# A helical minibinder and a bacterial globin

The target, a globin of the protozoan/cyanobacterial family from Bacteriovoracales: MTGNDYEINIIEKVTRTFYTKAINDVFIGYHFRKITAKNVPLANIDDFNEHLEVINAFWQSQLLGIKFPRPAAHLLEAHEYLNIRLGELGRWVILFKETLEEYREENPEFINAWEVKIDAFQTGFKKYFFKK

The starting binder, 93 residues long: NQTQAEILEGLIEALKEEIAKGKSPRSVYFFAMQLMFPGMFQLFELLEKVESGEGSEEVKEELKEYKALFGELKKLYNEAEEKAEAEIEAENN

Co-folded model of the target and the binder:
């Protein structure tokens, strides 16, 4: 499984492209447009790179089984399931799928498998946010 | 292997590290927003396992733990949003 180098590289490309799209998206809610218009937090490339390291590690864990490198802290209190009102999440899914399409020819099988997980997320999003 | 709850704990710690480094409110808010997607991704996978009847008692217990951690992430996200909005308002005045 040291043969994951191609998949790791694709994850890094997808997340960088997606993150760039999300930062500059005019259709994500009012808050993103205010932030990108000022360009203050996102003009700081060092913060962007650190965010990508965490995002890449997450997808590496989900797609490749690579151990997420940060220590777990056991915080245990069972609480009420939170209602999520993140209308922008629907837009996140759209942008993510667009990003996957840009890389599909590079590794069709890997991108197809990743999209299956994104489709399951989209189904869950519709089911658990819009159920009722 | 790591549980989904352990991975979420790691995501929360990464956000707390950004706060501890003194990053701007808007940077913290943007990072928190980016982490909400992974957080919900895993939550929905756990919910589907339990609802489909494929979940063991261990999966049901992990879901309970996961919901508590996701509540903490959402709290940090909401706090970061408020601070980022205050920062933007101050700059516009």
């Amino acid at each position: 499984m040291t043969g994951n180098d191609y998949e790791i590289n694709i994850i890094e490309k997808v997340t960088r492209t997606f993150y760039t799209k999300a930062i500059n998206d005019v259709f994500i809610g009012y808050h993103f447009r205010k932030i990108t218009a000022k360009n203050v937090p996102l003009a700081n490339i060092d913060d962007f790179n650190e965010h990508l390291e965490v995002i890449n590690a997450f997808w590496q864990s989900q797609l490749l089984g690579i151990k997420f490198p940060r220590p777990a802290a056991h915080l245990l209190e069972a609480h009420e399931y939170l209602n999520i009102r993140l209308g922008e999440l629907g837009r996140w899914v759209i942008l993510f799928k667009e990003t996957l399409e840009e890389y599909r020819e590079e590794n069709p099988e890997f991108i197809n498998a990743w999209e299956v997980k994104i489709d399951a997320f989209q189904t869950g999003f519709k089911k658990y946010f819009f159920k009722k | 292997n790591q549980t989904q709850a352990e991975i979420l704990e790691g995501l929360i710690e990464a956000l707390k590290e950004e706060i501890a480094k003194g990053k701007s409110p808007r940077s913290v808010y943007f990072f928190a927003m980016q982490l909400m997607f992974p957080g919900m991704f895993q939550l929905f996978e756990l919910l589907e396992k339990v609802e489909s009847g494929e979940g063991s008692e261990e999966v049901k217990e992990e879901l309970k733990e996961y919901k508590a951690l996701f509540g903490e992430l959402k709290k940090l996200y909401n706090e970061a949003e408020e601070k980022a909005e205050a920062e933007i308002e101050a700059e516009n005045n």

The site was largely helical, with aromatic target residues such as Phe58, Trp59 and Phe121 bordered by charged side chains and loops. The binder's second helix lay along it, flanked by the first and third. All structures and binding changes were computed, not measured. Each design was made from the incumbent, the best design so far, and compared with it.

## The central helix and its flanks

The first design carried p.Phe31Trp + p.Phe37Leu + p.Glu48Asp. Phe31 had rested against target His51 and Val54, Phe37 against Trp59, Leu89, Ile118 and Phe121, and Glu48 had bonded to Lys127 and Tyr128. As a result of these edits, predicted affinity fell sharply. No reliable pose emerged. Resizing two packed rings may have spoiled the fit, but no edit was isolated.

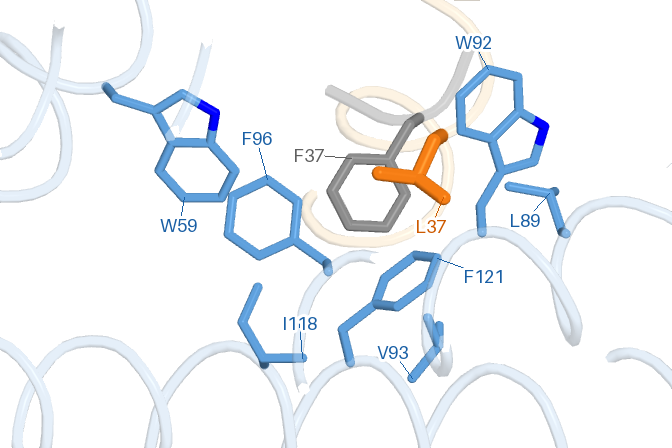
p.Phe37Leu overlaid on the earlier pose near target Trp59, Ile118 and Phe121, with the old side chain gray, the new orange and target residues blue. These views use one predicted model apiece and draw its polar contacts as dashes; the text follows the consensus of the predictions, so the two can differ.

Next came p.Glu13Gln + p.Arg26Ile + p.Asn92Lys. Arg26 had lain against target Ile35 and Val40, while Glu13 grazed Pro71 and Ala73, and Asn92 grazed Lys38. I'd call the set neutral for predicted binding, and it was not kept. Ile26 preserved the packing, Gln13 met Pro71, and Lys92 sat against the like-charged Lys38. Small gains and costs may have cancelled.

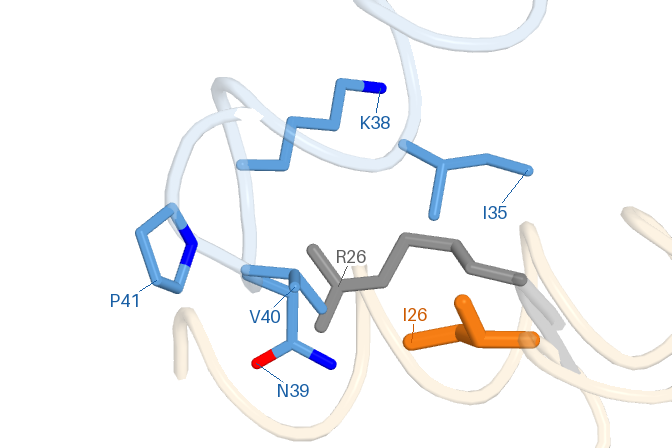
p.Arg26Ile beside target Ile35 and Val40.

In p.Gln34Arg + p.Met40Ala + p.Ala68Val, Gln34 had touched target Tyr19, Met40 had nestled among Ile84, Leu86, Leu89, Phe121 and Phe129, and Ala68 had brushed Ala78 and His79. This binder was predicted to underperform the incumbent badly. Its placement was uncertain; an emptied hydrophobic pocket or a buried charge could each be responsible.

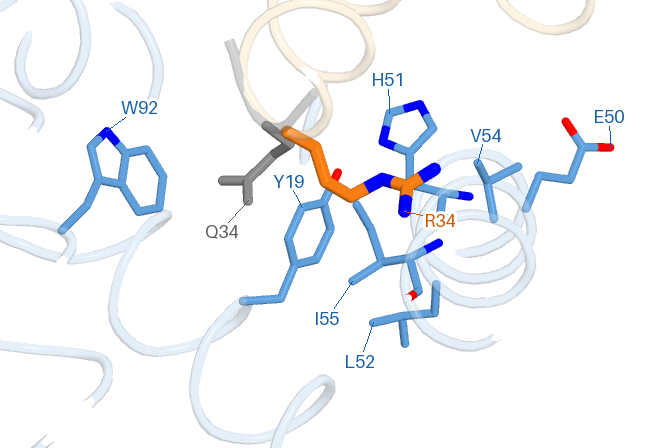
p.Gln34Arg overlaid on the earlier pose near target Tyr19 and His51.

## The ends of the outer helices

The edit p.Gln2Phe replaced a residue that lay against target Lys67 and Phe68 and hydrogen-bonded to the Phe68 backbone. The modelled binder fell far short of the incumbent. It had no dependable pose. Phenylalanine's side chain cannot make that hydrogen bond, which may have secured the binder's tip.

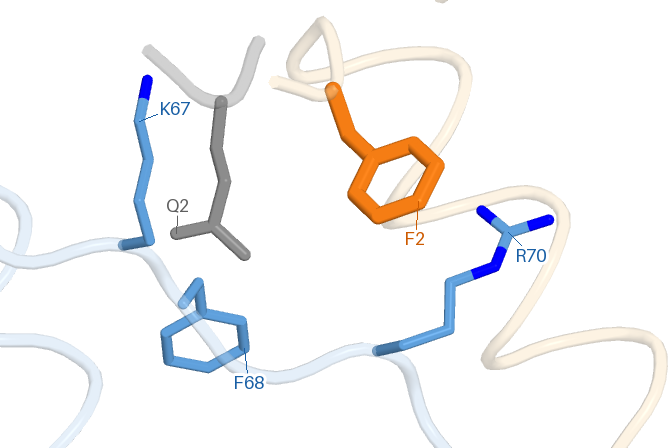
p.Gln2Phe near target Lys67, Phe68 and Arg70.

On helix 3, p.Glu81Ile replaced a hydrogen-bond partner of target His31. Computed affinity decreased. Ile81 hardly reached His31, and binder Met36 lost target Leu86, although binder Met40 gained Phe125. This edge probably suited a polar side chain.

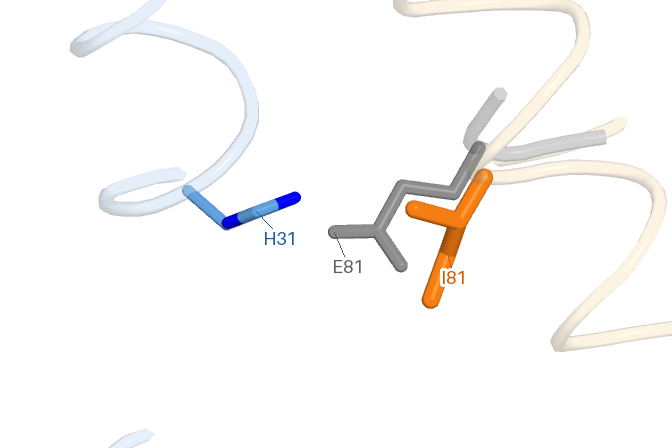
p.Glu81Ile beside target His31.

On helix 1, p.Glu6Ala shortened a residue that leaned on target Ala72. I'd call it a loser for predicted binding. Ala6 made no lasting contact, binder Ile7 lost target Phe58, and both Met36 and Met40 lost target Leu86. Such scattered losses suggested a shifted pose.

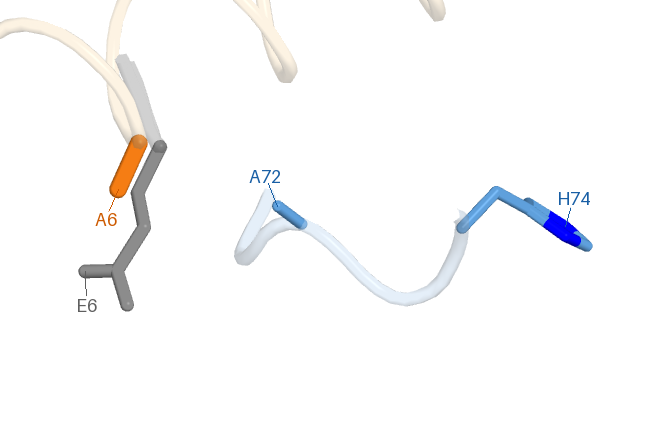
p.Glu6Ala near target Ala72 and His74.

With p.Ile88Asn, a hydrophobic neighbour of target Ile35 became polar. The binder bearing it underperformed the incumbent in the prediction. Asn88 touched Ile35 and Ala37 and hydrogen-bonded to the Lys34 and Ile35 backbone. Those exposed bonds, competing with water, perhaps repaid less than hydrophobic packing had.

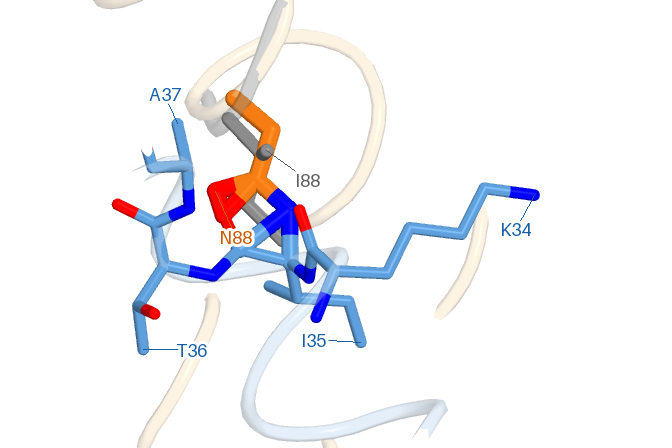
p.Ile88Asn beside target Lys34, Ile35 and Ala37.

## The flanking surfaces

The set p.Lys23Arg + p.Glu48Val + p.Glu65Trp altered two salt-bridging residues: Lys23 had paired with target Asp47, and Glu48 with Lys127 while also bonding to Tyr128. Glu65 had no regular partner. Binding was predicted to be far weaker than the incumbent's. No trustworthy pose remained, so the loss of Glu48's polar bonds was only one candidate cause.

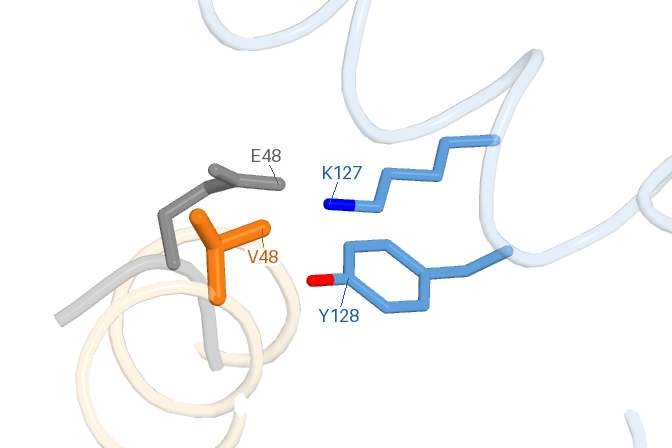
p.Glu48Val overlaid on the earlier pose near target Lys127 and Tyr128.

In p.Ile7Gln + p.Glu13Leu + p.Glu91Arg, Ile7 had been wedged against target Phe58 and Phe68, Glu13 had skimmed Pro71 and Ala73, and Glu91 had been free. Predicted affinity dropped steeply. The complex could not be modelled with confidence. A polar amide against aromatic rings was a plausible, unproven culprit.

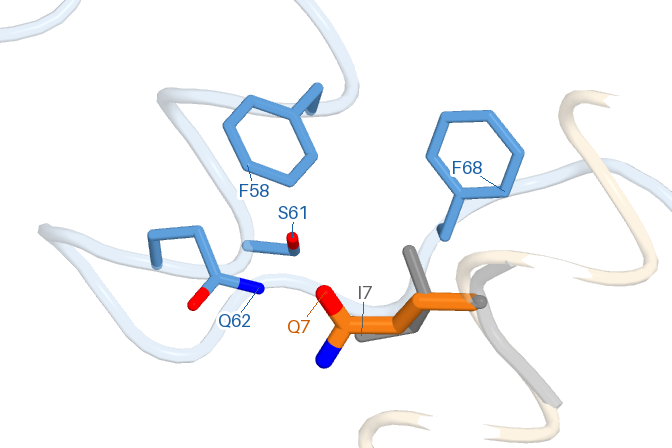
p.Ile7Gln overlaid on the earlier pose near target Phe58 and Phe68.

The edit p.Lys75Arg exchanged basic residues at a position with no persistent target contact. I'd call it a winner for predicted binding, and it became the incumbent. Arg75 found no steady partner either, and binder Met36 and Met40 lost target Leu86. The contacts did not explain the gain.

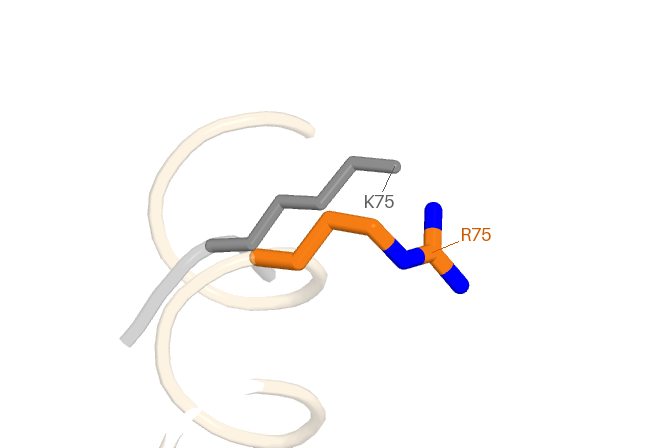
p.Lys75Arg, with no target residue close enough to draw.

## Around target His51 and Val54

Next, p.Ser27Gln enlarged a residue that, in this incumbent, only brushed target His51. The binder bearing it was computed to underperform by a wide margin. Gln27 did no more than brush His51 too. Binder Glu81 gained a bridge to target Arg85, but binder Ala14, Lys23 and Lys67 lost target Arg70, Glu50 and Tyr81, respectively. The longer side chain may have nudged the binder out of register.

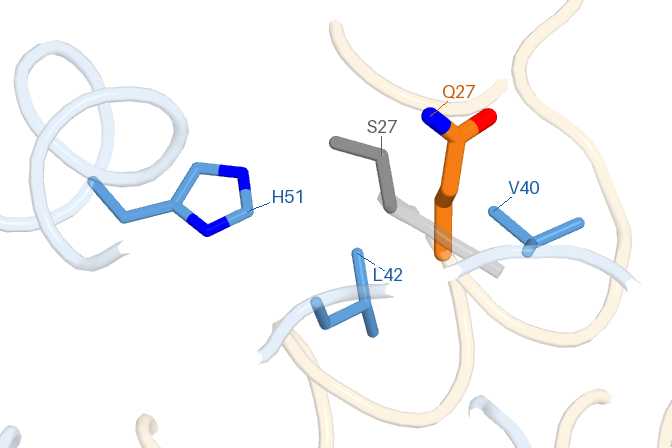
p.Ser27Gln near target Val40, Leu42 and His51.

The edit p.Ala14Arg replaced a small residue tucked against target Val54 and Arg70. This binder trailed the incumbent greatly in predicted affinity. Arg14 kept Val54 but lost Arg70, and the salt bridges from binder Glu17 to Arg70 and binder Lys23 to Glu50 disappeared. Bulk and like charge probably pushed Arg70 away.

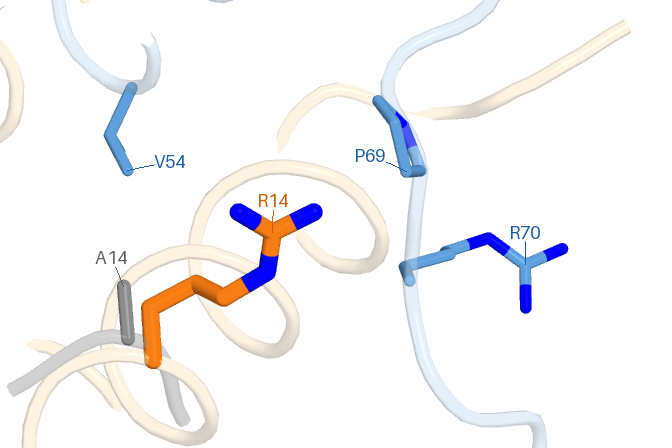
p.Ala14Arg near target Val54 and Arg70.

## The central helix and the rims

In p.Gln34Ala + p.Gln42Leu + p.Glu51Asp, Gln34 had touched target Tyr19, Gln42 had met Phe58 and bonded to Gln62, and Glu51 had engaged Lys127 and Tyr128. As a result of the edits, modelled affinity decreased. Ala34 held Tyr19, adding a backbone hydrogen bond, but Leu42 kept only Phe58 and Asp51 only Lys127. Binder Gln4 also lost target Gln62. The vanished polar bonds may have contributed.

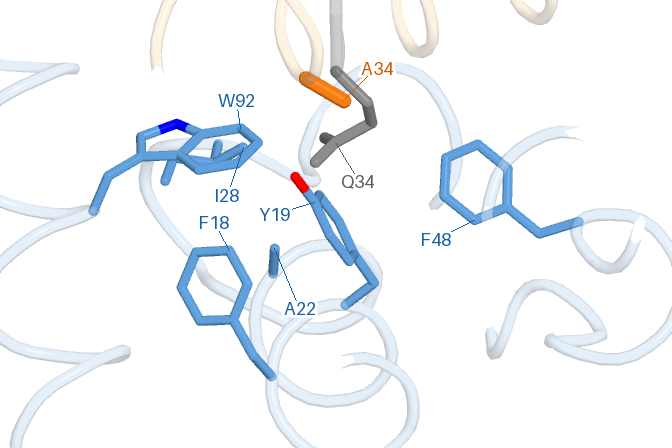
p.Gln34Ala near target Tyr19 and Phe48.

Then came p.Leu47Lys + p.Lys74Gln + p.Asn78Lys. Leu47 had lain against target Tyr128 with a backbone hydrogen bond, Lys74 had touched Leu82, and Asn78 had no stable partner. I'd call the set a big winner for predicted binding; it became the incumbent, retaining Arg75. Lys47 still lay on Tyr128, Gln74 kept Leu82 and bonded to the Asn83 backbone, and Lys78 stayed free. Binder Glu9 gained target His74 and binder Phe37 gained Ile118, although binder Glu51 lost its bridge to Lys127. Better seating may have helped, but no edit could be credited alone.

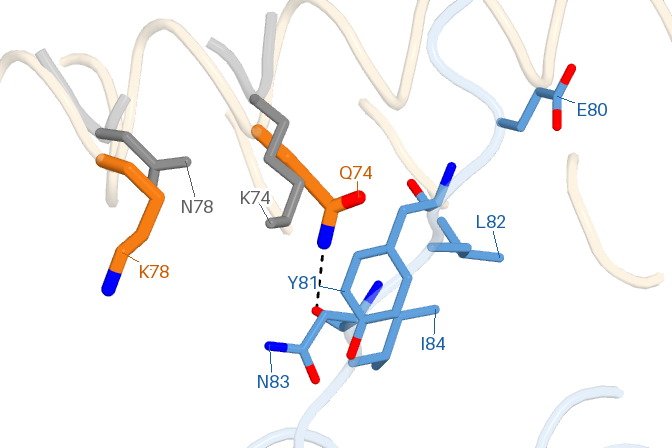
p.Lys74Gln + p.Asn78Lys near target Tyr81, Leu82 and Asn83.

The set p.Gln34Gly + p.Glu48Lys + p.Glu72Arg followed. Gln34 by then contacted target Tyr19, His51 and Ile55, Glu48 scarcely reached Lys127, and Glu72 hydrogen-bonded to His79. This binder was predicted to underperform the incumbent severely. Gly34 retained only a backbone bond to Tyr19, Lys48 grazed Ala120, and Arg72 grazed Leu75 and His79. Lost packing, glycine's weak helix preference and the charge reversals could all have mattered.

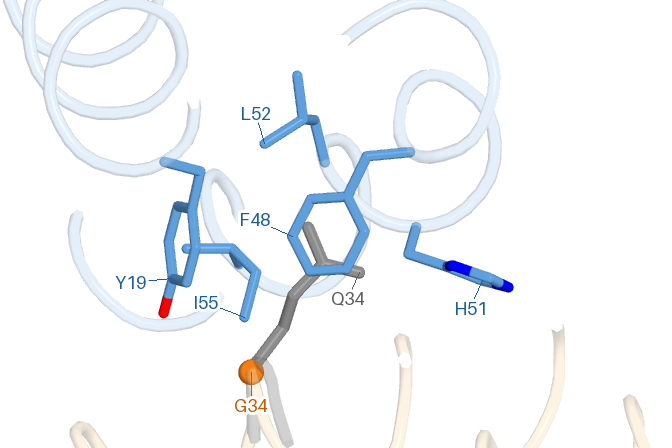
p.Gln34Gly near target Tyr19, His51 and Ile55.

In p.Ile7Pro + p.Gln42Glu + p.Ile88Val, Ile7 had rested on target Phe58 and Phe68, Gln42 had bonded to Gln62, and Ile88 had touched Ile35. Computed binding fell well below the incumbent's, by a large margin. No convincing pose was found. Proline could have distorted helix 1 and, like glutamine earlier, removed isoleucine's packing, though neither was tested alone.

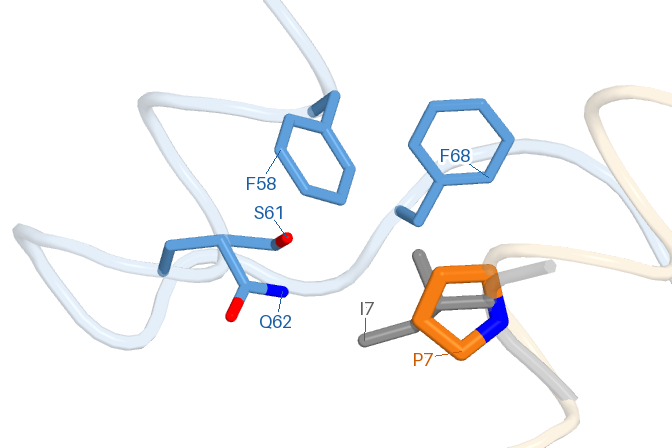
p.Ile7Pro overlaid on the earlier pose near target Phe58 and Phe68.

The edits p.Lys47Leu + p.Gln74Lys + p.Arg75Lys restored starting residues. Lys47 had touched target Tyr128, Gln74 had engaged Leu82 and Asn83, and Arg75 had just skirted His79. Predicted affinity decreased sharply. Leu47 kept Tyr128, Lys74 moved to Tyr81 and Ile84, and Lys75 had no lasting contact. Binder Ser27 and Gln34 lost their bonds to target Asp47 and Tyr19. Lys78, the only remaining edit, evidently could not sustain the gain alone.

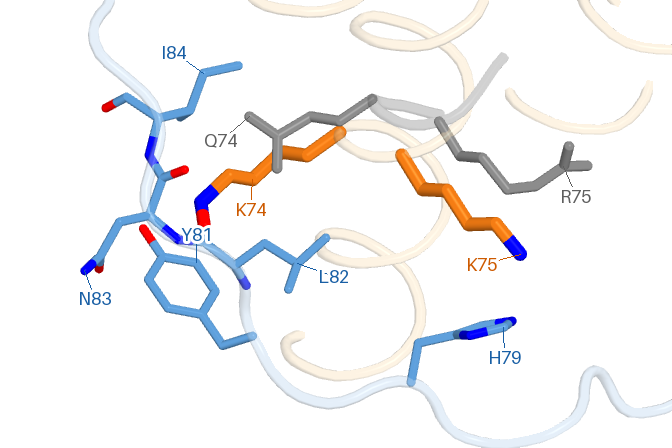
p.Gln74Lys + p.Arg75Lys near target Tyr81, Leu82, Asn83 and Ile84.

## The whole interface

The best design carried p.Leu47Lys + p.Lys74Gln + p.Lys75Arg + p.Asn78Lys and was predicted to bind far better than the start, with a confidently modelled interface.

Its sequence: NQTQAEILEGLIEALKEEIAKGKSPRSVYFFAMQLMFPGMFQLFELKEKVESGEGSEEVKEELKEYKALFGELQRLYKEAEEKAEAEIEAENN

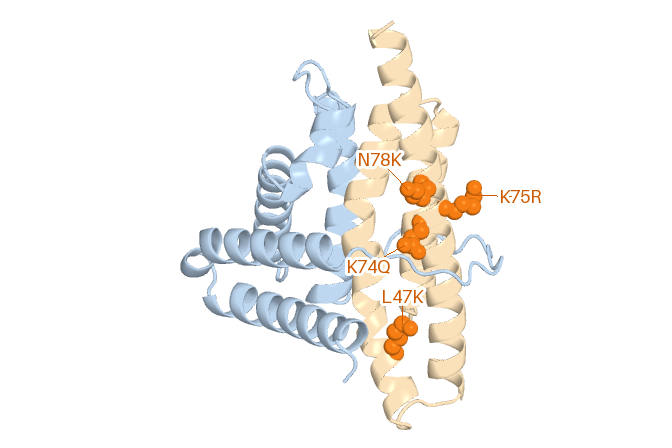
The final complex, with the target pale blue, the binder pale orange and side chains differing from the start as orange spheres.

The predictions favored a large hydrophobic face on helix 2. Binder Phe30, Phe31, Phe37, Met40, Phe41 and Phe44 covered a target surface including Phe32, Val54, Phe58, Trp59, Phe121 and Phe125, while binder Ile7 and Leu11 met target Phe58 and Phe68. Support came from contacts and combined edits, since none of these positions was changed alone.

At the edges, single edits favored these binder residues: polar Gln2 and Glu81, Glu6 over alanine, small Ala14 and Ser27, hydrophobic Ile88, and, without a clear reason, Arg75. Lys47, Gln74 and Lys78 were favored as a group, and designs that kept Gln34 and Gln42 as polar partners for target His51 and Gln62 fared best. The predictions argued against bulk at the small positions, positive charge beside target Arg70, shrinking the hydrophobic core, and glycine or proline within the contacting helices.